Interviewer: The target is MoaE, a molybdenum cofactor biosynthesis protein from Prochlorococcus. Its site spans helices, strands and loops, and faces an 80-residue minibinder.

Target sequence: MDNLRIKFRILEETFNPYKEFELWEKVNKNSANSLFIGRVRPFDQFGNDLKKLEIVHYKGMTENYIKRYLMKISEKQDDLCIFLLHRIGFIYPNEPIILIAVSANHRGIANKYLQEILEFTKYKVPFWKKEWTLKGSSWVKKNTELGFKL

Starting binder sequence: SGKTLLEVVKDAVKKAKEEGVPVEKLVEDLEKYLKEGGPTSKQNEEYVKNFIKQVKKHKDAPEEHRNKILELVKEIIENN

The two are predicted to dock like this:
């Protein structure tokens, strides 16, 4: 889904988050940009070396849910530009999973909505995550913590 | 029957959260409704069918993950 203010894709292949952000930023006129890059951690939820992460989603439903959320946000804040990339399938340690970028005229708005979109993707979007190690596989039952309260 | 798909999905979410009904039993209820062809859009039927397919495909997934997806199906249908 792409329009003037929202660029959103779900990808099966790896991407270069720095190049993607650079290309997106060049077409924005807003003065404030915020960026988050999430990568696959090199260990599973139990501390074992991670072989790969598997992300499963509901094709069609996941996209529709995210699109409606991003459109709702965009309607509330007319200077907001949003870029969201999210991987699915098999993702290897240290590879990027997610890129979120938000631009706005004011830094507080850019940072606020970056955080809100990140929390939405982690807690509301139905990505099932399975960790694969030499010992086998296990589903991730809880999202990783934010590290602070909103 | 006279229940809409949204009402059936809402009942399923309630049973999962308040009564602890296993998702496999909830899937049986949803399958029965879809066979009877109650009033709903084709798109909303597709969301429920995809939920059922995923539950059956990933029987080893945590119950909480499956319940979260059911809640999401409810939310999407509610806002369509």
């Amino acid at each position: 889904m792409d329009n003037l203010r929202i660029k959103f894709r779900i990808l099966e292949e790896t991407f270069n988050p720095y190049k993607e952000f650079e290309l997106w930023e060049k077409v924005n006129k807003n003065s404030a940009n915020s960026l988050f890059i999430g990568r696959v951690r090199p260990f599973d939820q139990f501390g074992n070396d991670l072989k790969k992460l598997e992300i499963v989603h509901y094709k069609g439903m996941t996209e529709n849910y995210i699109k409606r959320y991003l459109m709702k946000i965009s309607e509330k804040q007319d200077d907001l530009c949003i870029f969201l990339l999210h991987r699915i399938g098999f993702i290897y340690p240290n590879e990027p999973i997610i890129l979120i970028a938000v631009s706005a005229n004011h830094r507080g708005i850019a940072n606020k909505y970056l955080q809100e979109i990140l929390e939405f993707t982690k807690y509301k979007v139905p990505f099932w995550k399975k960790e694969w190690t030499l010992k086998g596989s296990s589903w991730v039952k809880k999202n990783t913590e934010l590290g602070f309260k909103l | 029957s006279g229940k809409t798909l949204l009402e059936v999905v809402k009942d399923a979410v309630k049973k999962a959260k308040e009564e602890g009904v296993p998702v496999e039993k909830l899937v049986e209820d949803l399958e029965k409704y879809l066979k009877e062809g109650g009033p709903t859009s084709k798109q909303n039927e597709e969301y429920v069918k995809n939920f059922i397919k995923q539950v059956k495909k990933h029987k080893d997934a945590p119950e909480e993950h499956r319940n979260k997806i059911l809640e999401l199906v409810k939310e999407i249908i509610e806002n369509n």

How do the two meet?

Designer: The binder's third and fourth helices lie against target Y58, M61 and Y65, and the loop between them reaches target W128 and W139. Every structure and outcome we discuss is computed, not measured. Each variant is made from and compared with the best design so far, which we call the template.

Interviewer: Binder I69, in helix 4, rests against target Y58, M61, P126 and W128. Does the I69A variant bind less or more avidly than the start?

Designer: More avidly, by prediction, so it becomes the template. Alanine touches only target Y58, while binder Q54 gains a hydrogen bond to the backbone of target H57. Isoleucine may crowd this spot, with a smaller side chain letting the helices settle.

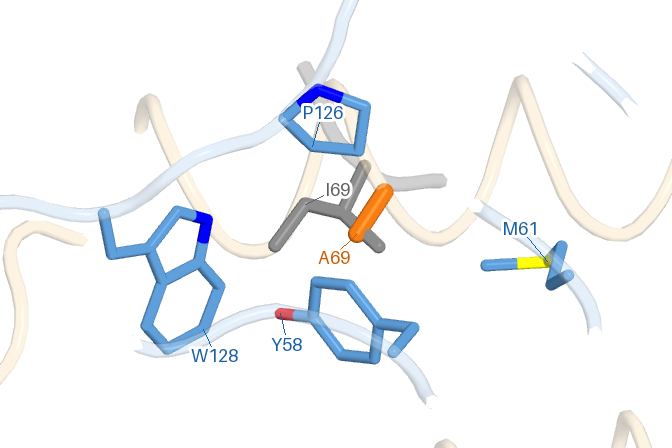
I69A beside target Y58, M61, P126 and W128, with the old side chain gray, the new one orange and target residues blue. In every panel, a dashed line is a polar contact in that particular model; the description keeps to bonds found in a majority of the models.

Interviewer: In the binder's loop, D60 forms a salt bridge with target K130 and both touches and hydrogen-bonds to target W139. I need something at least as good as the template. Does D60Y clear that bar?

Designer: No, its predicted binding falls short. Tyrosine only grazes target W139, and both polar links disappear. A small, negatively charged side chain seems better suited to the neighboring lysine.

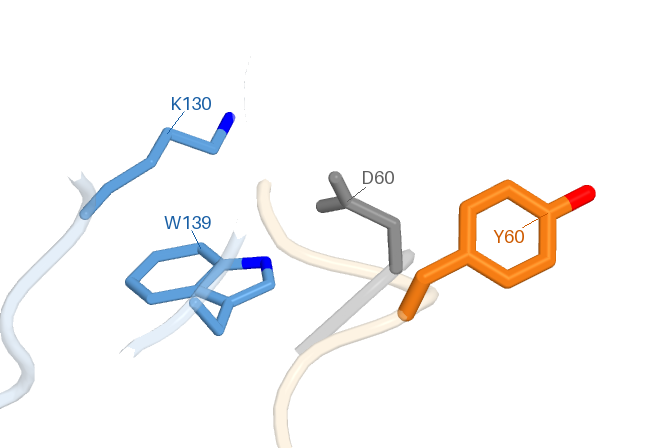
D60Y with target K130 and W139.

Interviewer: Binder Q54, in helix 3, lies against target Y58 and has that bond to the H57 backbone. Would I regret ordering Q54L?

Designer: Not really; predicted binding is about the same, and the template stays. Leucine loses the hydrogen bond but touches target Y58 and W128, and new contacts appear at binder Y47, D60 and H65. The gains and the loss may cancel.

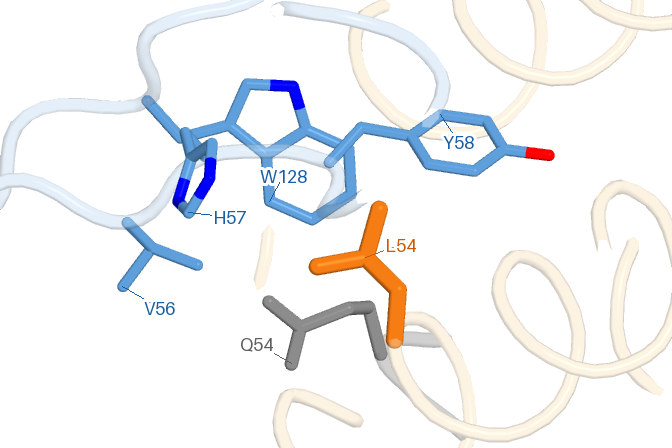
Q54L with target V56, H57, Y58 and W128.

Interviewer: The binder's loop residue A61 nestles against target W128 and W139. Should we expect A61S to improve things?

Designer: No, expect no meaningful change. Serine keeps only the contact with target W139, so a small polar group appears tolerable but adds nothing.

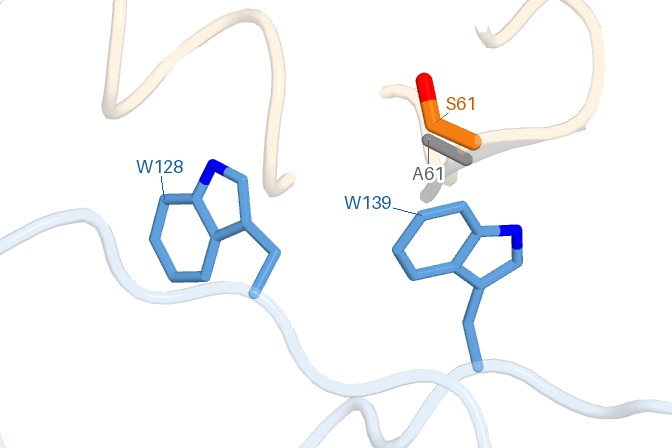
A61S with target W128 and W139.

Interviewer: Does A61F, beside those same tryptophans, strengthen or weaken the complex?

Designer: Neither, as modelled. Phenylalanine touches both and also target V56, which binder H58 lets go of, while binder D60 gains a backbone hydrogen bond to target W139. It looks like an even trade, and alanine stays.

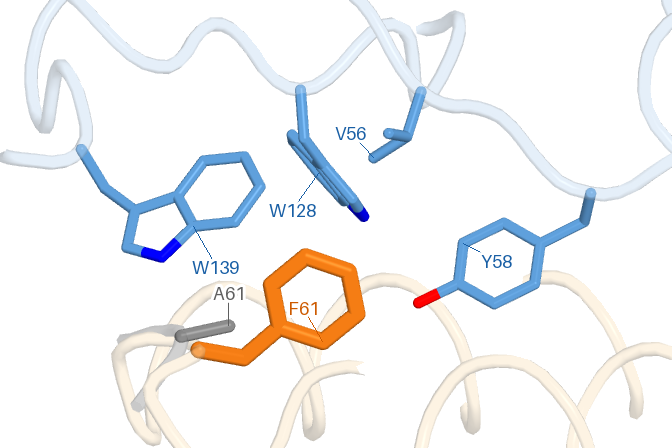
A61F with target V56, Y58, W128 and W139.

Interviewer: Binder L72, in helix 4, sits against target M61, Y65 and P126. True or false: L72E changes binding very little.

Designer: False; predicted binding deteriorates sharply. The variant cannot be placed reliably on the target, so I have no new contacts to describe. The likely cost is pushing a charge into a hydrophobic patch, where it gives up water without gaining a partner.

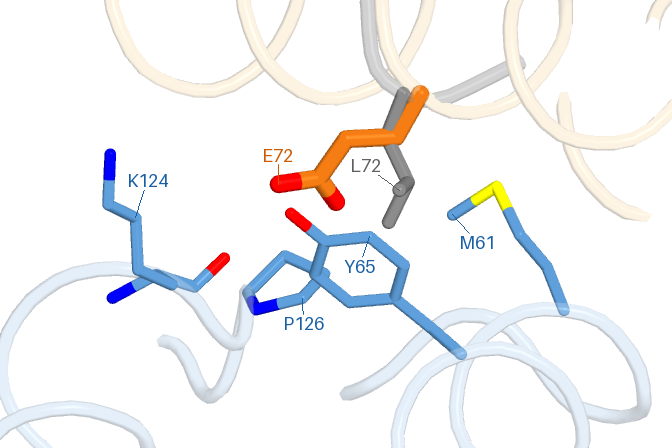
L72E with target M61, Y65, K124 and P126.

Interviewer: In the template, loop residue P62 touches target W139 and K141, and E75 in helix 4 forms a salt bridge with target R68. Does P62Y/E75R bind less or more avidly?

Designer: Far less avidly, the prediction says, and no trustworthy arrangement emerges. Arginine could repel target R68, and losing proline could loosen the loop. Since the swaps come together, I can't assign the damage to either.

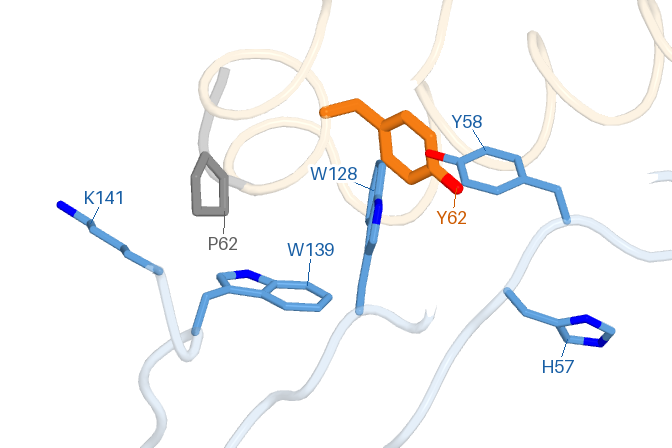
P62Y, with the variant laid onto the earlier design's pose, near target H57, Y58, W128, W139 and K141.

Interviewer: Binder I76, in helix 4, leans on target M61 and Y65. Is I76V at least as good as the template?

Designer: Yes, it is predicted to surpass it, and we carry it forward alongside I69A. Valine keeps target M61 and touches N64 instead of Y65. Being one carbon smaller, it may fit more comfortably against the target helix.

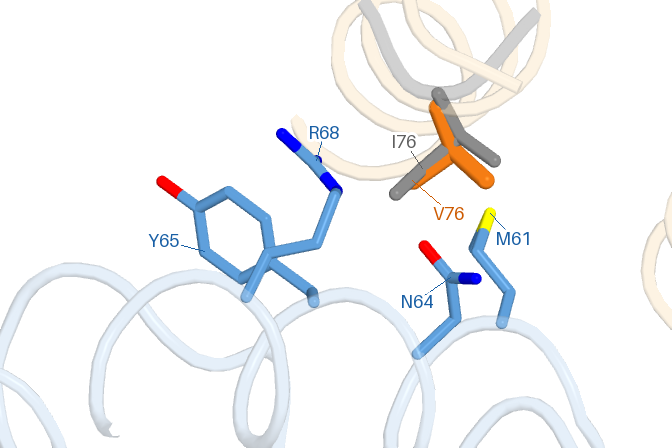
I76V with target M61, N64, Y65 and R68.

Interviewer: Binder N50, in helix 3, hydrogen-bonds to the backbone of target K59. Is N50E a swap I'd regret?

Designer: No, it improves predicted binding and joins the template. Glutamate keeps that bond and also lies along target Y58 and K59, although binder Q54 loses its bond to target H57. The longer side chain probably covers more surface, and its charge may suit the nearby lysine, though no salt bridge appears.

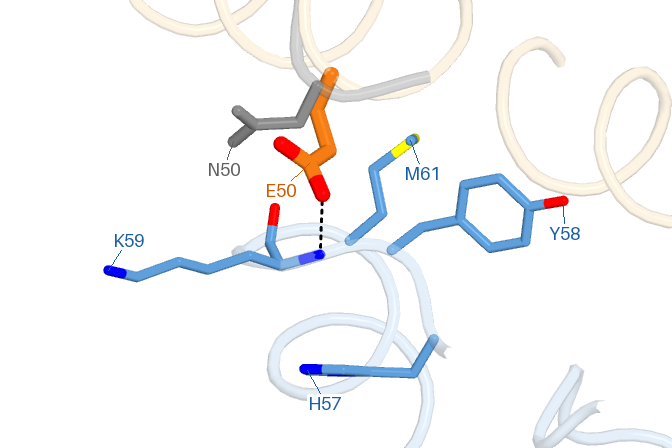
N50E with target H57, Y58, K59 and M61.

Interviewer: In the template's helix 4, R66 now has no lasting target contact, and L72 touches target Y65 and P126. If we introduce R66K/L72V, should the binder improve?

Designer: Yes, improvement is expected, and both swaps enter the template. Lysine reaches target W128, and valine meets target M61, Y65 and P126. Binder H58 and A61 also pick up target W128, and binder E75 hydrogen-bonds to target Y65, while binder H65 and K68 each lose a tryptophan contact. The interface seems to reseat, but neither swap can be credited alone.

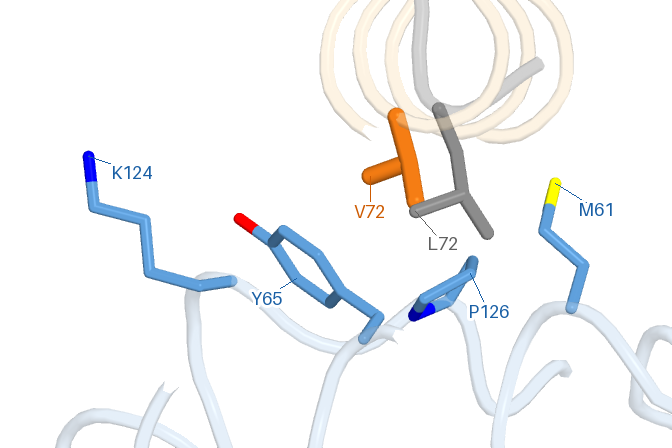
L72V with target M61, Y65, K124 and P126.

Interviewer: Binder V55, in helix 3, just brushes target W128. Does V55A strengthen or weaken the complex?

Designer: It is predicted to do neither, so valine stays. Alanine makes no consistent contact, and binder E75 loses its hydrogen bond to target Y65. Position 55 appears peripheral.

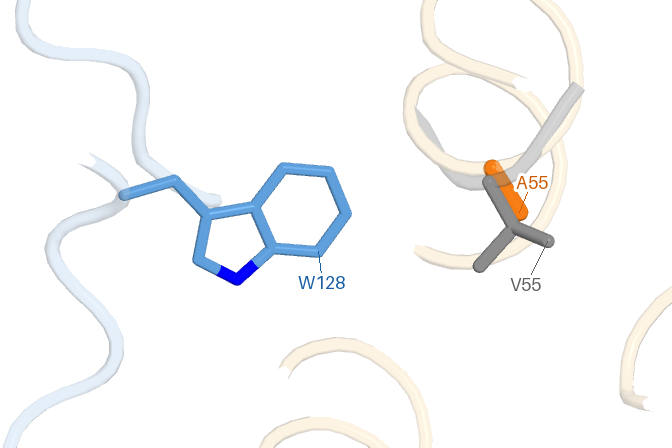
V55A with target W128.

Interviewer: Binder K68, in helix 4, lies against target K124. True or false: K68L changes binding very little.

Designer: True, as computed. Leucine keeps that contact, suggesting that it relies on the hydrocarbon part of the side chain. Binder D60 loses its salt bridge with target K130, with no evident net cost. The template is unchanged.

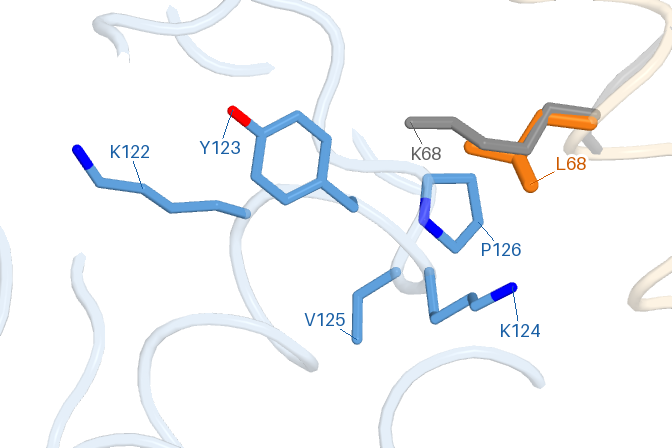
K68L with target K122, Y123, K124, V125 and P126.

Interviewer: Binder E75 now touches and hydrogen-bonds to target Y65. Does E75D bind less or more avidly than the template?

Designer: About equally, by prediction. Aspartate still touches target Y65 but exchanges the hydrogen bond for a salt bridge with target R68. One polar link apparently substitutes for the other, and we keep glutamate.

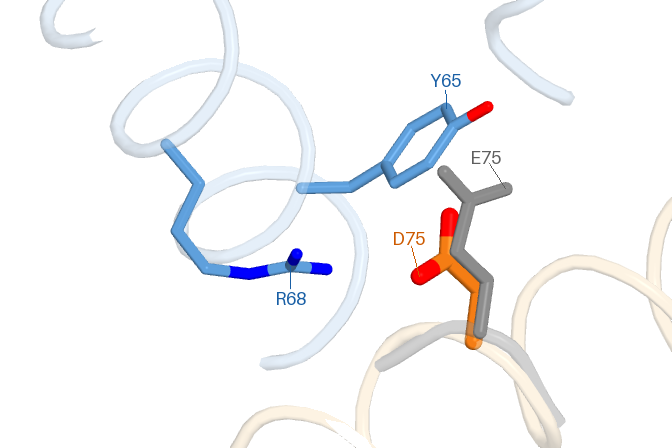
E75D with target Y65 and R68.

Interviewer: Binder Y47, in helix 3, covers target G60, M61 and N64. Does Y47L at least match the template?

Designer: No, its modelled binding falls short. Leucine retains target G60 and M61 but misses N64, which binder V76 now touches. Binder E50 also loses its bond to the target K59 backbone. The broad aromatic ring may help position this stretch of helix.

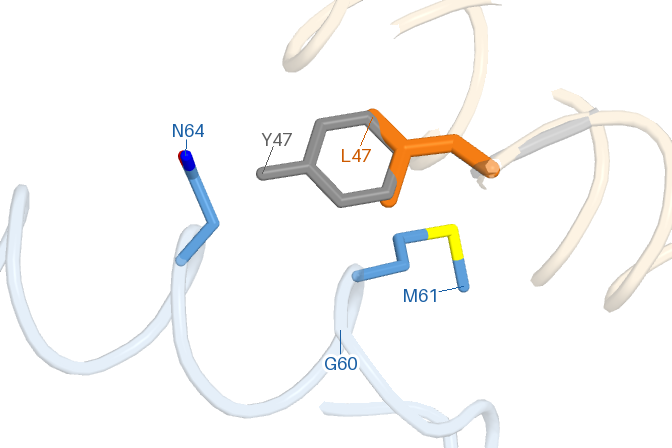
Y47L with target G60, M61 and N64.

Interviewer: Binder V73, in helix 4, touches target M61. Would I regret ordering V73I?

Designer: Not really; computed binding is essentially unchanged. Isoleucine meets the same methionine, so there seems to be room for an extra carbon but no reward. Valine remains.

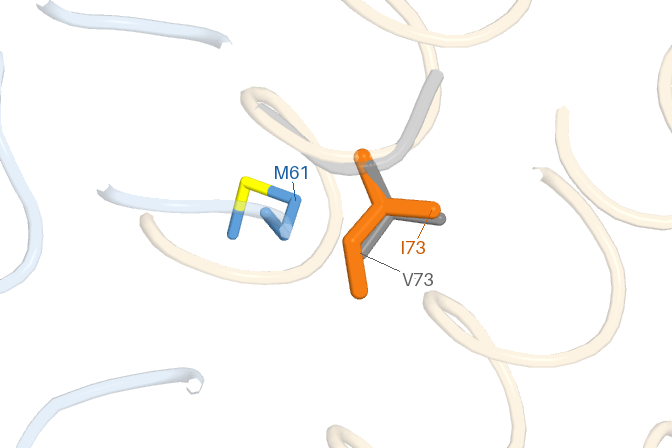
V73I with target M61.

Interviewer: Back at binder E75, with its hydrogen bond to target Y65, should we expect a gain from E75Q?

Designer: No, expect much the same binding and no new template. Glutamine preserves both the bond and the contact with that tyrosine, which suggests the negative charge is dispensable.

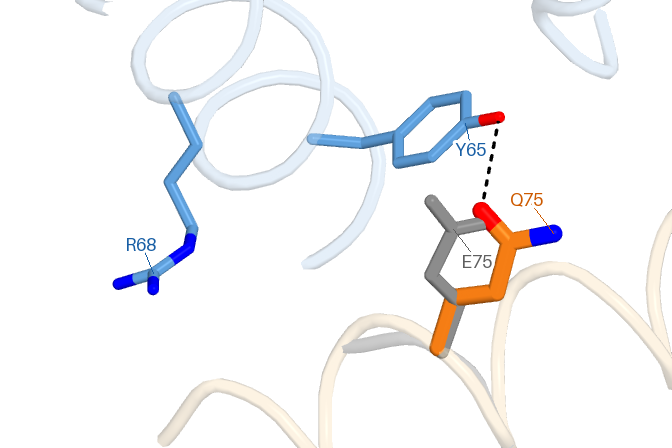
E75Q with target Y65 and R68.

Interviewer: Binder V72 sits against target M61, Y65 and P126. Does V72W strengthen or weaken the complex?

Designer: Neither, in the prediction, so we keep valine. Tryptophan holds those contacts and adds target Y58 and T62. However, binder Y47 loses target G60 and N64, and binder N79 loses target R68. The large ring seems to fit at the expense of contacts elsewhere.

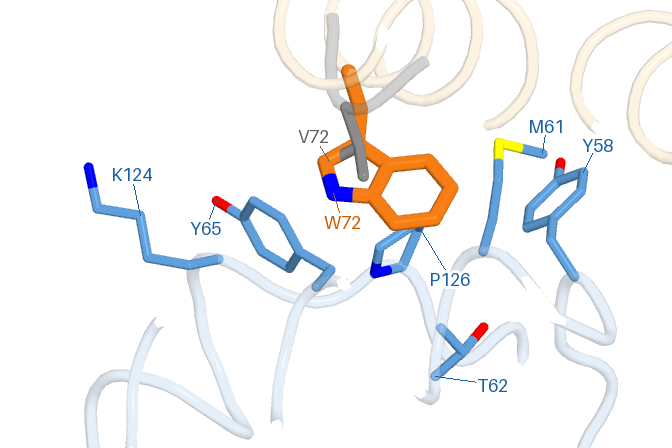
V72W with target Y58, M61, T62, Y65, K124 and P126.

Interviewer: Binder N79, at the end of helix 4, rests against target R68. True or false: N79R makes little difference.

Designer: True, for predicted binding. Arginine still touches target R68 and adds a hydrogen bond through its own backbone. The helix end may give the two positive charges room to avoid each other. Asparagine stays.

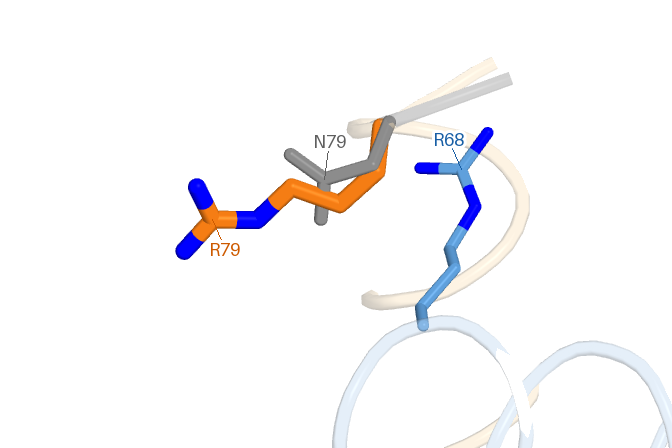
N79R with target R68.

Interviewer: Binder A61 lies against target W128 and W139 in this template too. Does A61W bind less or more avidly?

Designer: Far less avidly, as modelled. Tryptophan touches target V56, H57, Y58 and W139, but not W128. Binder H58 and K66 also lose target W128, and binder N79 loses target R68. Phenylalanine is tolerated in an earlier template, so either tryptophan exceeds the available space or this template is less forgiving.

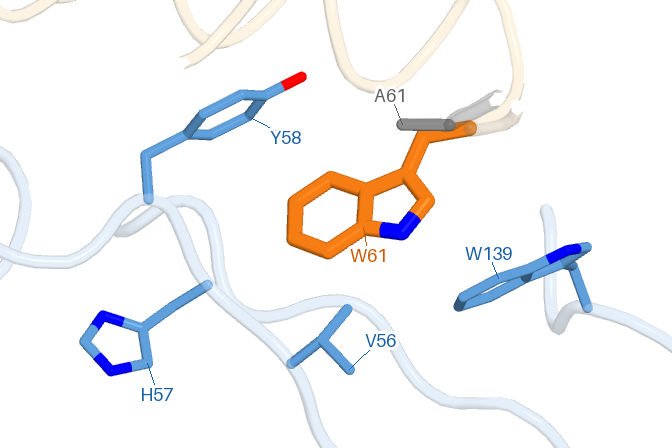
A61W, with the old binder laid onto the new pose, near target V56, H57, Y58 and W139.

Interviewer: Which design comes out best overall?

Designer: The one carrying N50E/R66K/I69A/L72V/I76V. Its predicted binding is far better than the start's, and its interface is modelled with confidence.

Final binder sequence: SGKTLLEVVKDAVKKAKEEGVPVEKLVEDLEKYLKEGGPTSKQNEEYVKEFIKQVKKHKDAPEEHKNKALEVVKEVIENN

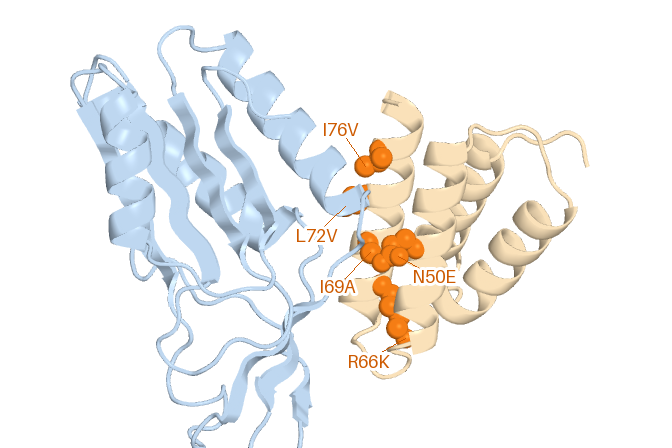
The whole final complex, with the target pale blue, the binder pale orange and side chains that differ from the start as orange spheres.

Interviewer: What does this target want from a binder?

Designer: The predictions favor a compact hydrophobic face on helix 4 against target Y58, M61, Y65 and P126, with alanine at binder position 69 and valine at 76. Position 72 accepts nonpolar side chains from valine to tryptophan. On helix 3, they favor tyrosine at 47 and glutamate at 50, covering the target's surface around K59 and M61.

In the binder's loop, they favor aspartate at 60, facing target K130 and W139, with binder H58, A61, P62 and nearby H65 gathered around the target's two tryptophans. Binder positions 54, 55, 68, 73 and 79 each tolerate the swap discussed, and 75 accepts glutamate, aspartate or glutamine.

They argue against tyrosine at 60 and leucine at 47, and most strongly against glutamate at 72, tryptophan at 61 and the P62Y/E75R pair. Extra bulk can touch more target residues without improving predicted binding, so judge a side chain also by the contacts it lets the rest of the binder keep.